# Swapping side chains on a minibinder for a glycine cleavage system repressor

An arginine on one of the target's β-strands was the most distinctive residue of this site. In the starting design, its backbone paired with a binder strand, while other parts of the binder hydrogen-bonded to it or rested against it. The target was the glycine cleavage system transcriptional repressor from Thioalkalivibrio, and the binder was a 69-residue minibinder. Nothing was measured at the bench: all structures and effects on binding were computed.

Target sequence: MVLIGADRPGLLEQVARFAMDAGCNLEDSRMSVLAGVCCISMAVSGNWKTLGKLESRLPRLEADTGFSLIARRVQPGEAPGQAMPYTVDVVALDQVGIVHALAEFFTSRGVNIRDMHTRAFRAQQTGTRMFSANLVIDIPAEQHLASLRGDFLDFCDDLNLDGVLDPIKG

Starting binder: SDKLVIFLMPKKALAAVVAISEGKDSEEDFEEAERSLSREELKRKIEKLSVAQITRYLQIFPAVLRASS

Each candidate was made from the baseline, the best design up to that point, and every swap was in the binder.

## Candidate 1: Q59A

Q59A left predicted binding about where it was. Binder Gln59, in helix 4, had only grazed target Arg114, and the alanine likewise brushed target Ile113 and Met116. The glutamine probably had little to lose by being shortened. Elsewhere, binder Lys3 reached target Ala79 and binder Leu8 reached target Leu61, without evident benefit. The starting design remained the baseline.

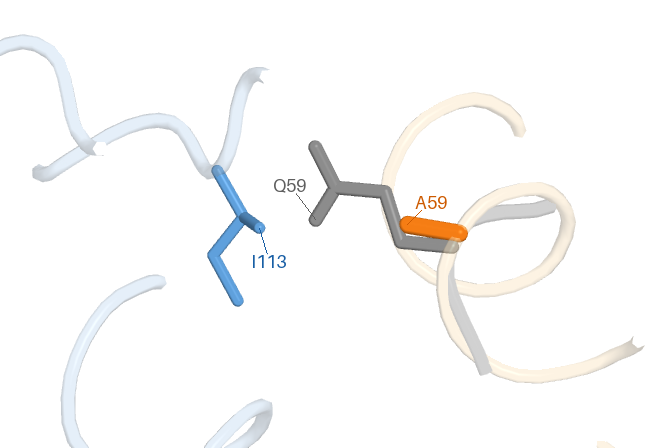
Q59A near target Ile113, with the old binder laid onto the new pose, the old side chain gray, the new one orange and the target blue. Each close-up shows one of several predicted models, with close polar atoms joined by dashes; the text counts only contacts that most of the models share.

## Candidate 2: L8Y and L49W

The calculation neither favored nor disfavored L8Y with L49W, and the pair was not kept. Binder Leu8, in strand 1, had paired with the backbone of target Ile40 and lain against Phe67 and Leu69. Tyrosine preserved this, reached target Leu11 and Val15, and hydrogen-bonded to Thr65. The binder's loop residue 49 bonded to target Arg72 through its backbone, which tryptophan could also supply. Binder Ile6 and Phe7 lost their packing with target Met42 and Ile70, respectively, so gains and losses may have cancelled.

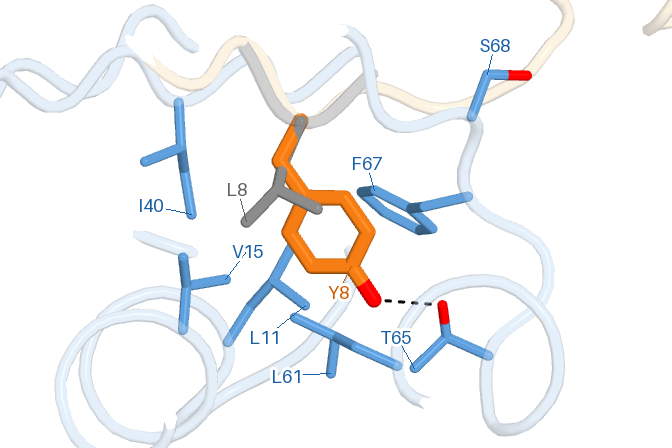
L8Y among target Leu11, Val15, Ile40, Thr65 and Phe67, with the old binder superposed on the new pose.

## Candidate 3: F7R

F7R was predicted to impair binding severely and was dropped. Binder Phe7, within strand 1, had rested against target Ser41 and Ile70 and shared a backbone hydrogen bond with Ile70. The variant could not be placed reliably, so the arginine's contacts were unknown. A flexible, charged side chain was probably a poor substitute for a flat, nonpolar ring beside an isoleucine.

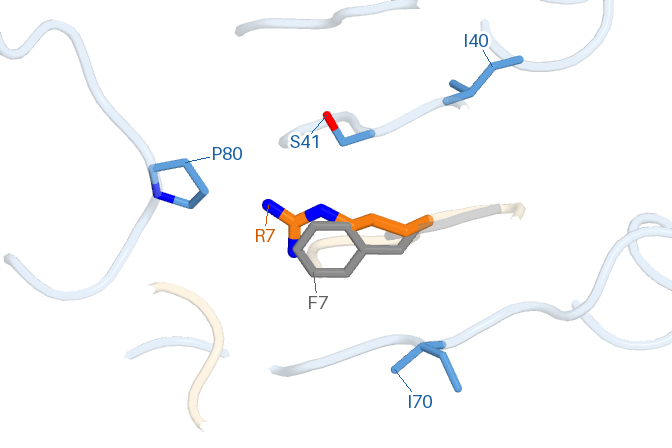
F7R laid onto the baseline pose, near target Ile40, Ser41, Ile70 and Pro80.

## Candidate 4: I46L

With I46L, the design was expected to bind about as well as before, and the baseline stood. Binder Ile46, in helix 3, had touched target Ile70 and bonded through its backbone to Arg72. Leucine, similar in size but differently branched, retained only the hydrogen bond, while binder Met9 picked up target Cys39. The lost packing was apparently minor or compensated.

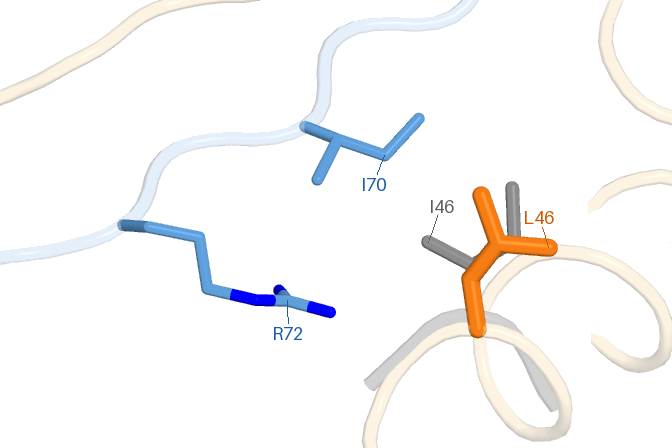
I46L beside target Ile70 and Arg72, with the old binder superposed on the new pose.

## Candidate 5: F7V and E47V

F7V with E47V gave a poorer predicted binder, and neither swap was retained. Binder Phe7 had covered target Ser41 and Ile70, while the backbone of binder Glu47, in a loop, had bonded to target Arg72. No dependable pose emerged for the variant. Valine suits strands but may have been too short to replace the ring, although a cost from E47V could not be excluded.

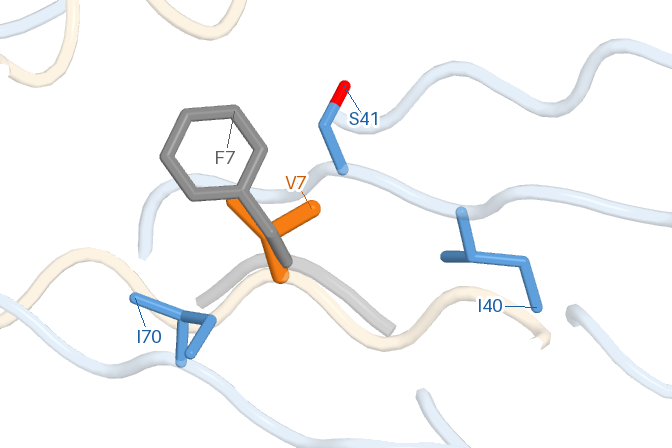
F7V laid onto the baseline pose, beside target Ile40, Ser41 and Ile70.

## Candidate 6: L4F and L65I

L4F and L65I together were disfavored by the calculation and set aside. Binder Leu4, in strand 1, had paired with target Val44 and nestled among Val44, Glu55, Ala71, Arg72 and Arg73. Binder Leu65, in helix 4, had scarcely reached target Ala35. Crowding by the larger ring at position 4 seemed the likelier cause, but the new pose was uncertain and neither swap was tried alone.

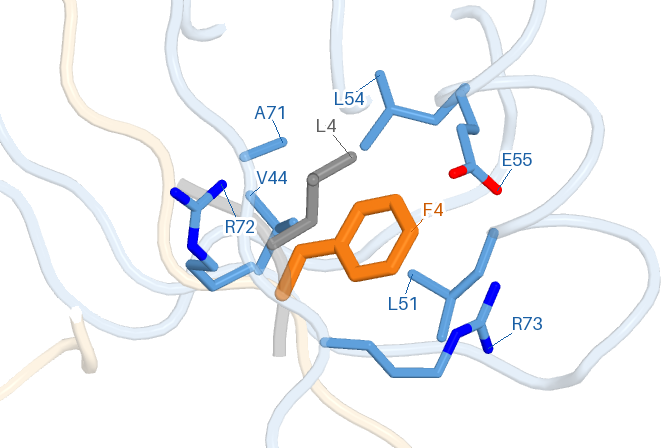
L4F among target Val44, Leu51, Leu54, Glu55 and Arg73.

## Candidate 7: F7V and L14T

The candidate carrying F7V and L14T was expected to be a much weaker binder and was discarded. It again removed the ring lying against target Ser41 and Ile70, and again yielded no trustworthy pose. Binder Leu14, in helix 1, had only skimmed target Ser68, so its contacts did not explain the steeper fall. Threonine, which is less suited to helices, might have disturbed the binder's own fold.

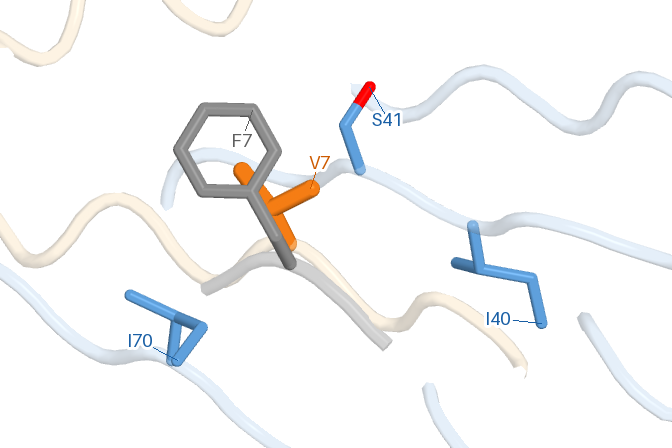
F7V from this candidate, superposed on the baseline pose near target Ile40, Ser41 and Ile70.

## Candidate 8: P10W

P10W made no appreciable difference to predicted binding. Binder Pro10, in the loop after strand 1, had sat against target Val37 and Phe67. Tryptophan kept both and added packing and a backbone hydrogen bond with target Cys38. Unlike proline, it has a backbone NH to donate, but the extra contacts brought no clear advantage, and proline stayed.

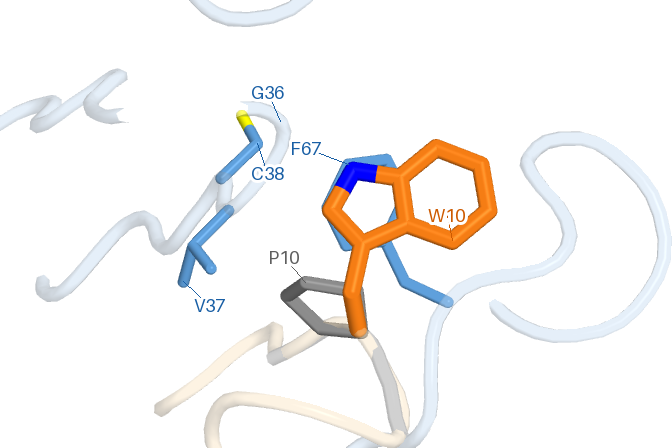
P10W beside target Gly36, Val37, Cys38 and Phe67, with the old binder superposed on the new pose.

## Candidate 9: K3E

K3E was predicted to improve binding and entered the baseline. Binder Lys3, in strand 1, had formed a salt bridge with target Glu27. Glutamate gave that up and lay against target Ser45, while the backbone pairing with Val74 persisted. These contacts did not readily explain the gain. A negative charge may have suited a strand running alongside target Arg72 and Arg73. In any case, a modelled salt bridge did not guarantee that a residue was the best choice.

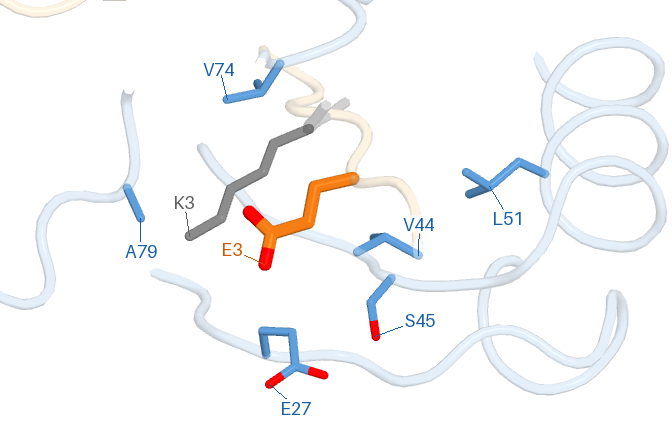
K3E near target Glu27, Val44, Ser45 and Val74.

## Candidate 10: P62I

P62I was an equally good predicted binder, or nearly so, and was not adopted. Binder Pro62, in helix 4, had leaned on target Leu34, and isoleucine did the same. Binder Leu65 and Arg66 gained contacts with target Val37 and Leu34, respectively, but position 62 itself seemed merely to trade one nonpolar contact for another.

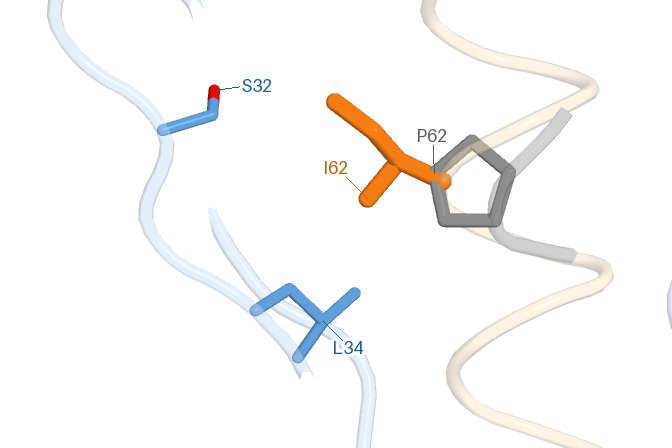
P62I beside target Ser32 and Leu34.

## Candidate 11: L8M and P62S

Predicted binding held roughly steady with L8M and P62S, so the baseline was unchanged. In this baseline, binder Leu8 touched target Val15, Ile40, Phe67 and Leu69. Methionine, also hydrophobic, maintained these contacts and added Thr65. Serine at binder position 62 hardly reached target Leu34, which binder Leu65 now met. Either both swaps were mild or their effects offset each other.

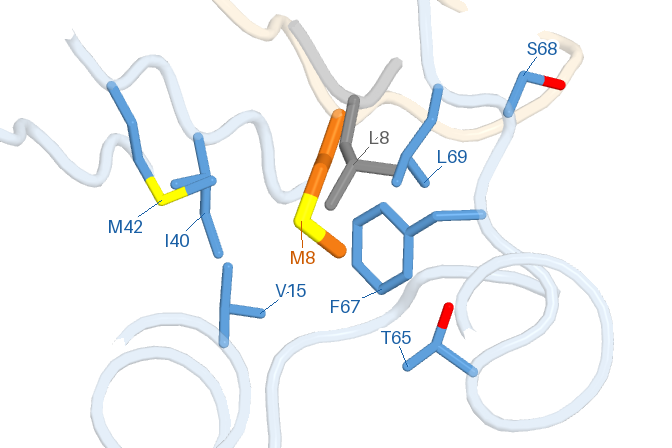
L8M among target Val15, Ile40, Thr65, Phe67 and Leu69.

## Candidate 12: L4K and M9R

L4K with M9R was strongly disfavored by the calculation and went no further. Binder Leu4 had paired with target Val44 and fitted against Glu55, Ala71, Arg72 and Arg73, while binder Met9 had paired with target Ser68. The variant had no credible placement. Both swaps put positive charge on strand 1, and a lysine tucked beside the target's arginines could have been especially costly, though the two effects were not separated.

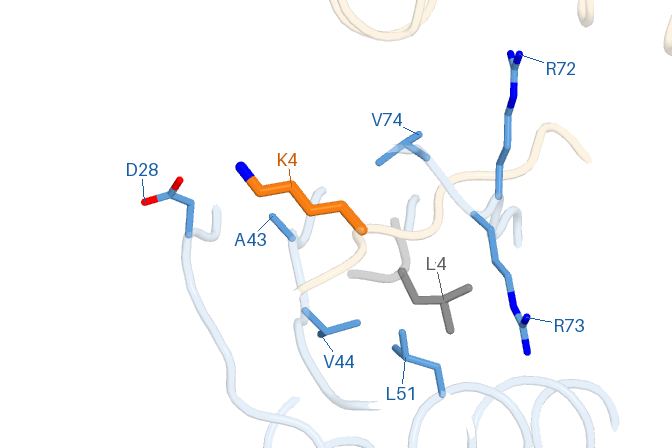
L4K near target Val44, Leu51, Arg72 and Arg73.

## Candidate 13: R56S

R56S was expected to be neither a stronger nor a weaker binder, and the baseline kept its arginine. Binder Arg56, in helix 4, had rested on target Thr107. The short serine instead hydrogen-bonded to the backbone of target Ile113, and binder Ile60 came against target Ala103. This looked like an even exchange.

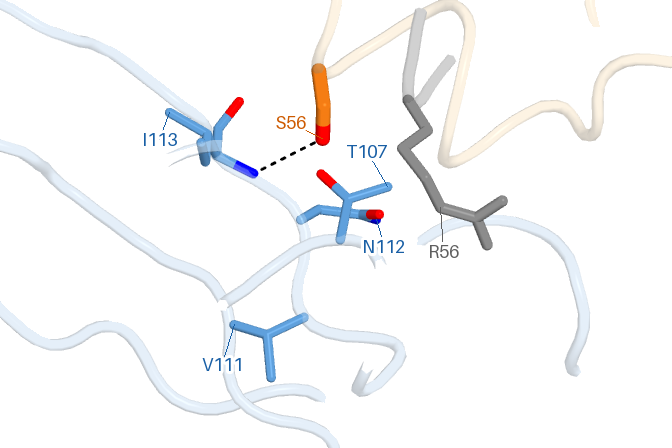
R56S near target Thr107, Val111, Asn112 and Ile113.

## Candidate 14: P10Y

P10Y was predicted to impair binding and was left behind. Tyrosine touched target Val37 and Phe67 just as binder Pro10 had, while binder Arg39 lost its packing with target Ser68. Bulk alone was an unlikely cause, since tryptophan had been tolerated in the earlier baseline. Tyrosine may have surrendered proline's rigidity without gaining tryptophan's backbone bond to target Cys38.

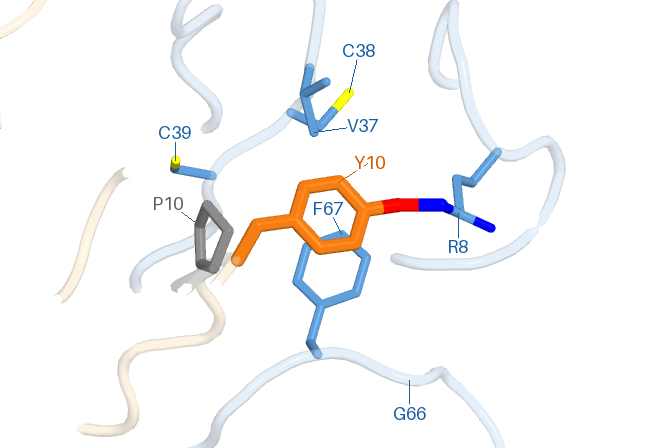
P10Y near target Val37, Cys38, Gly66 and Phe67.

## Candidate 15: P62F

P62F produced a better predicted binder and joined K3E in the baseline. Where binder Pro62 had met only target Leu34, phenylalanine spread across Ser32, Val33, Leu34 and Cys39. Binder Leu65 also reached target Val37. Simply removing a proline from helix 4 was probably not enough, because the isoleucine and serine candidates had brought no gain. The ring's broader coverage of the target's strands was the more plausible reason.

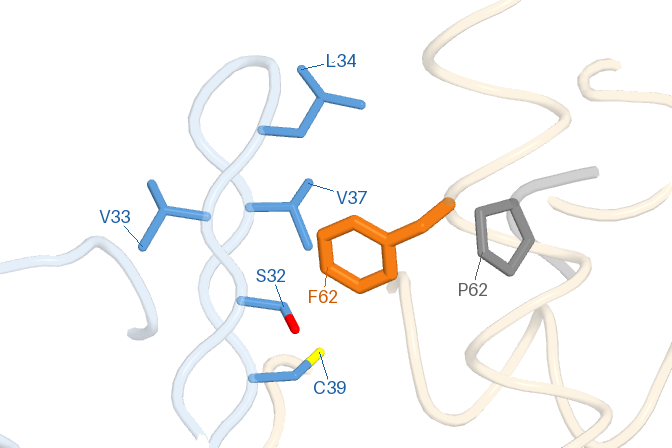
P62F beside target Ser32, Val33, Leu34, Val37 and Cys39.

## Candidate 16: D25F and R56S

With D25F and R56S, the design was expected to be a much stronger binder, and both swaps were kept. Binder Asp25, in a loop, had touched only target His100. Phenylalanine lay along the target helix, against His100, Ala103, Glu104 and Thr107. Binder position 56 left Thr107, and its serine met target Asn112 and bonded to the backbone of Ile113. Nearby, binder Gln59 gained target Asp115 and a hydrogen bond to the Met116 backbone, and binder Ile60 met Ile113. Binder Leu8 lost its packing with target Ile40.

R56S alone had been neutral in the previous baseline, which suggested that the new ring supplied much of the gain. D25F was never tried alone, however, and the smaller serine may have made room for it at target Thr107.

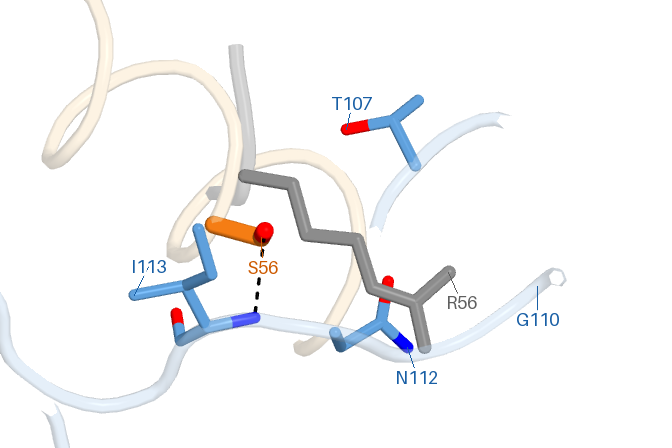
R56S near target Thr107, Gly110, Asn112 and Ile113.

## The design with K3E, D25F, R56S and P62F

Candidate 16 was the best overall and a far better predicted binder than the start.

Final binder: SDELVIFLMPKKALAAVVAISEGKFSEEDFEEAERSLSREELKRKIEKLSVAQITSYLQIFFAVLRASS

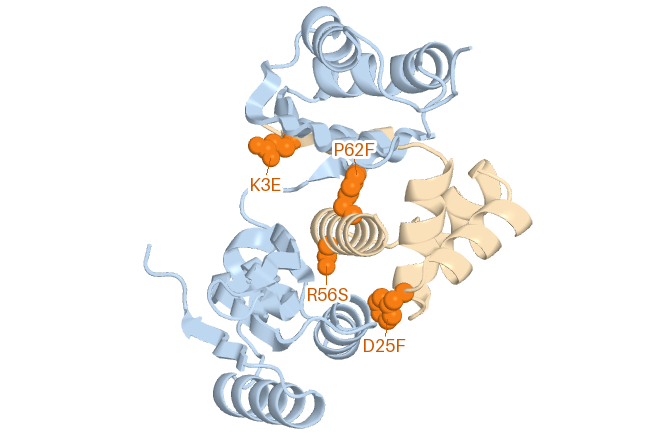
The whole final complex, with the target pale blue, the binder pale orange and the side chains from K3E, D25F, R56S and P62F as orange spheres.

## What this target wanted from a binder

The predictions favored an interface built on binder residues 2 to 9, whose backbone paired with target strands on both sides. Leucine at position 4 and phenylalanine at position 7 appeared worth preserving, since every candidate that replaced either was disfavored, although only F7R was isolated. Position 8 accepted leucine, methionine or tyrosine in the combinations tried, and position 3 did better with glutamate than lysine. Binder positions 46 and 49 held target Arg72 through their backbones and seemed less particular about side chains.

Beyond the strand, the calculation favored phenylalanine at binder position 62, over the target strands around Leu34. It also favored phenylalanine at position 25, along the target helix from His100 to Thr107, together with a small serine at position 56. The predictions argued against arginine or a short side chain at position 7 and tyrosine at position 10. Less certainly, because those swaps came in pairs, they also argued against a ring at position 4 and positive charge at positions 4 and 9.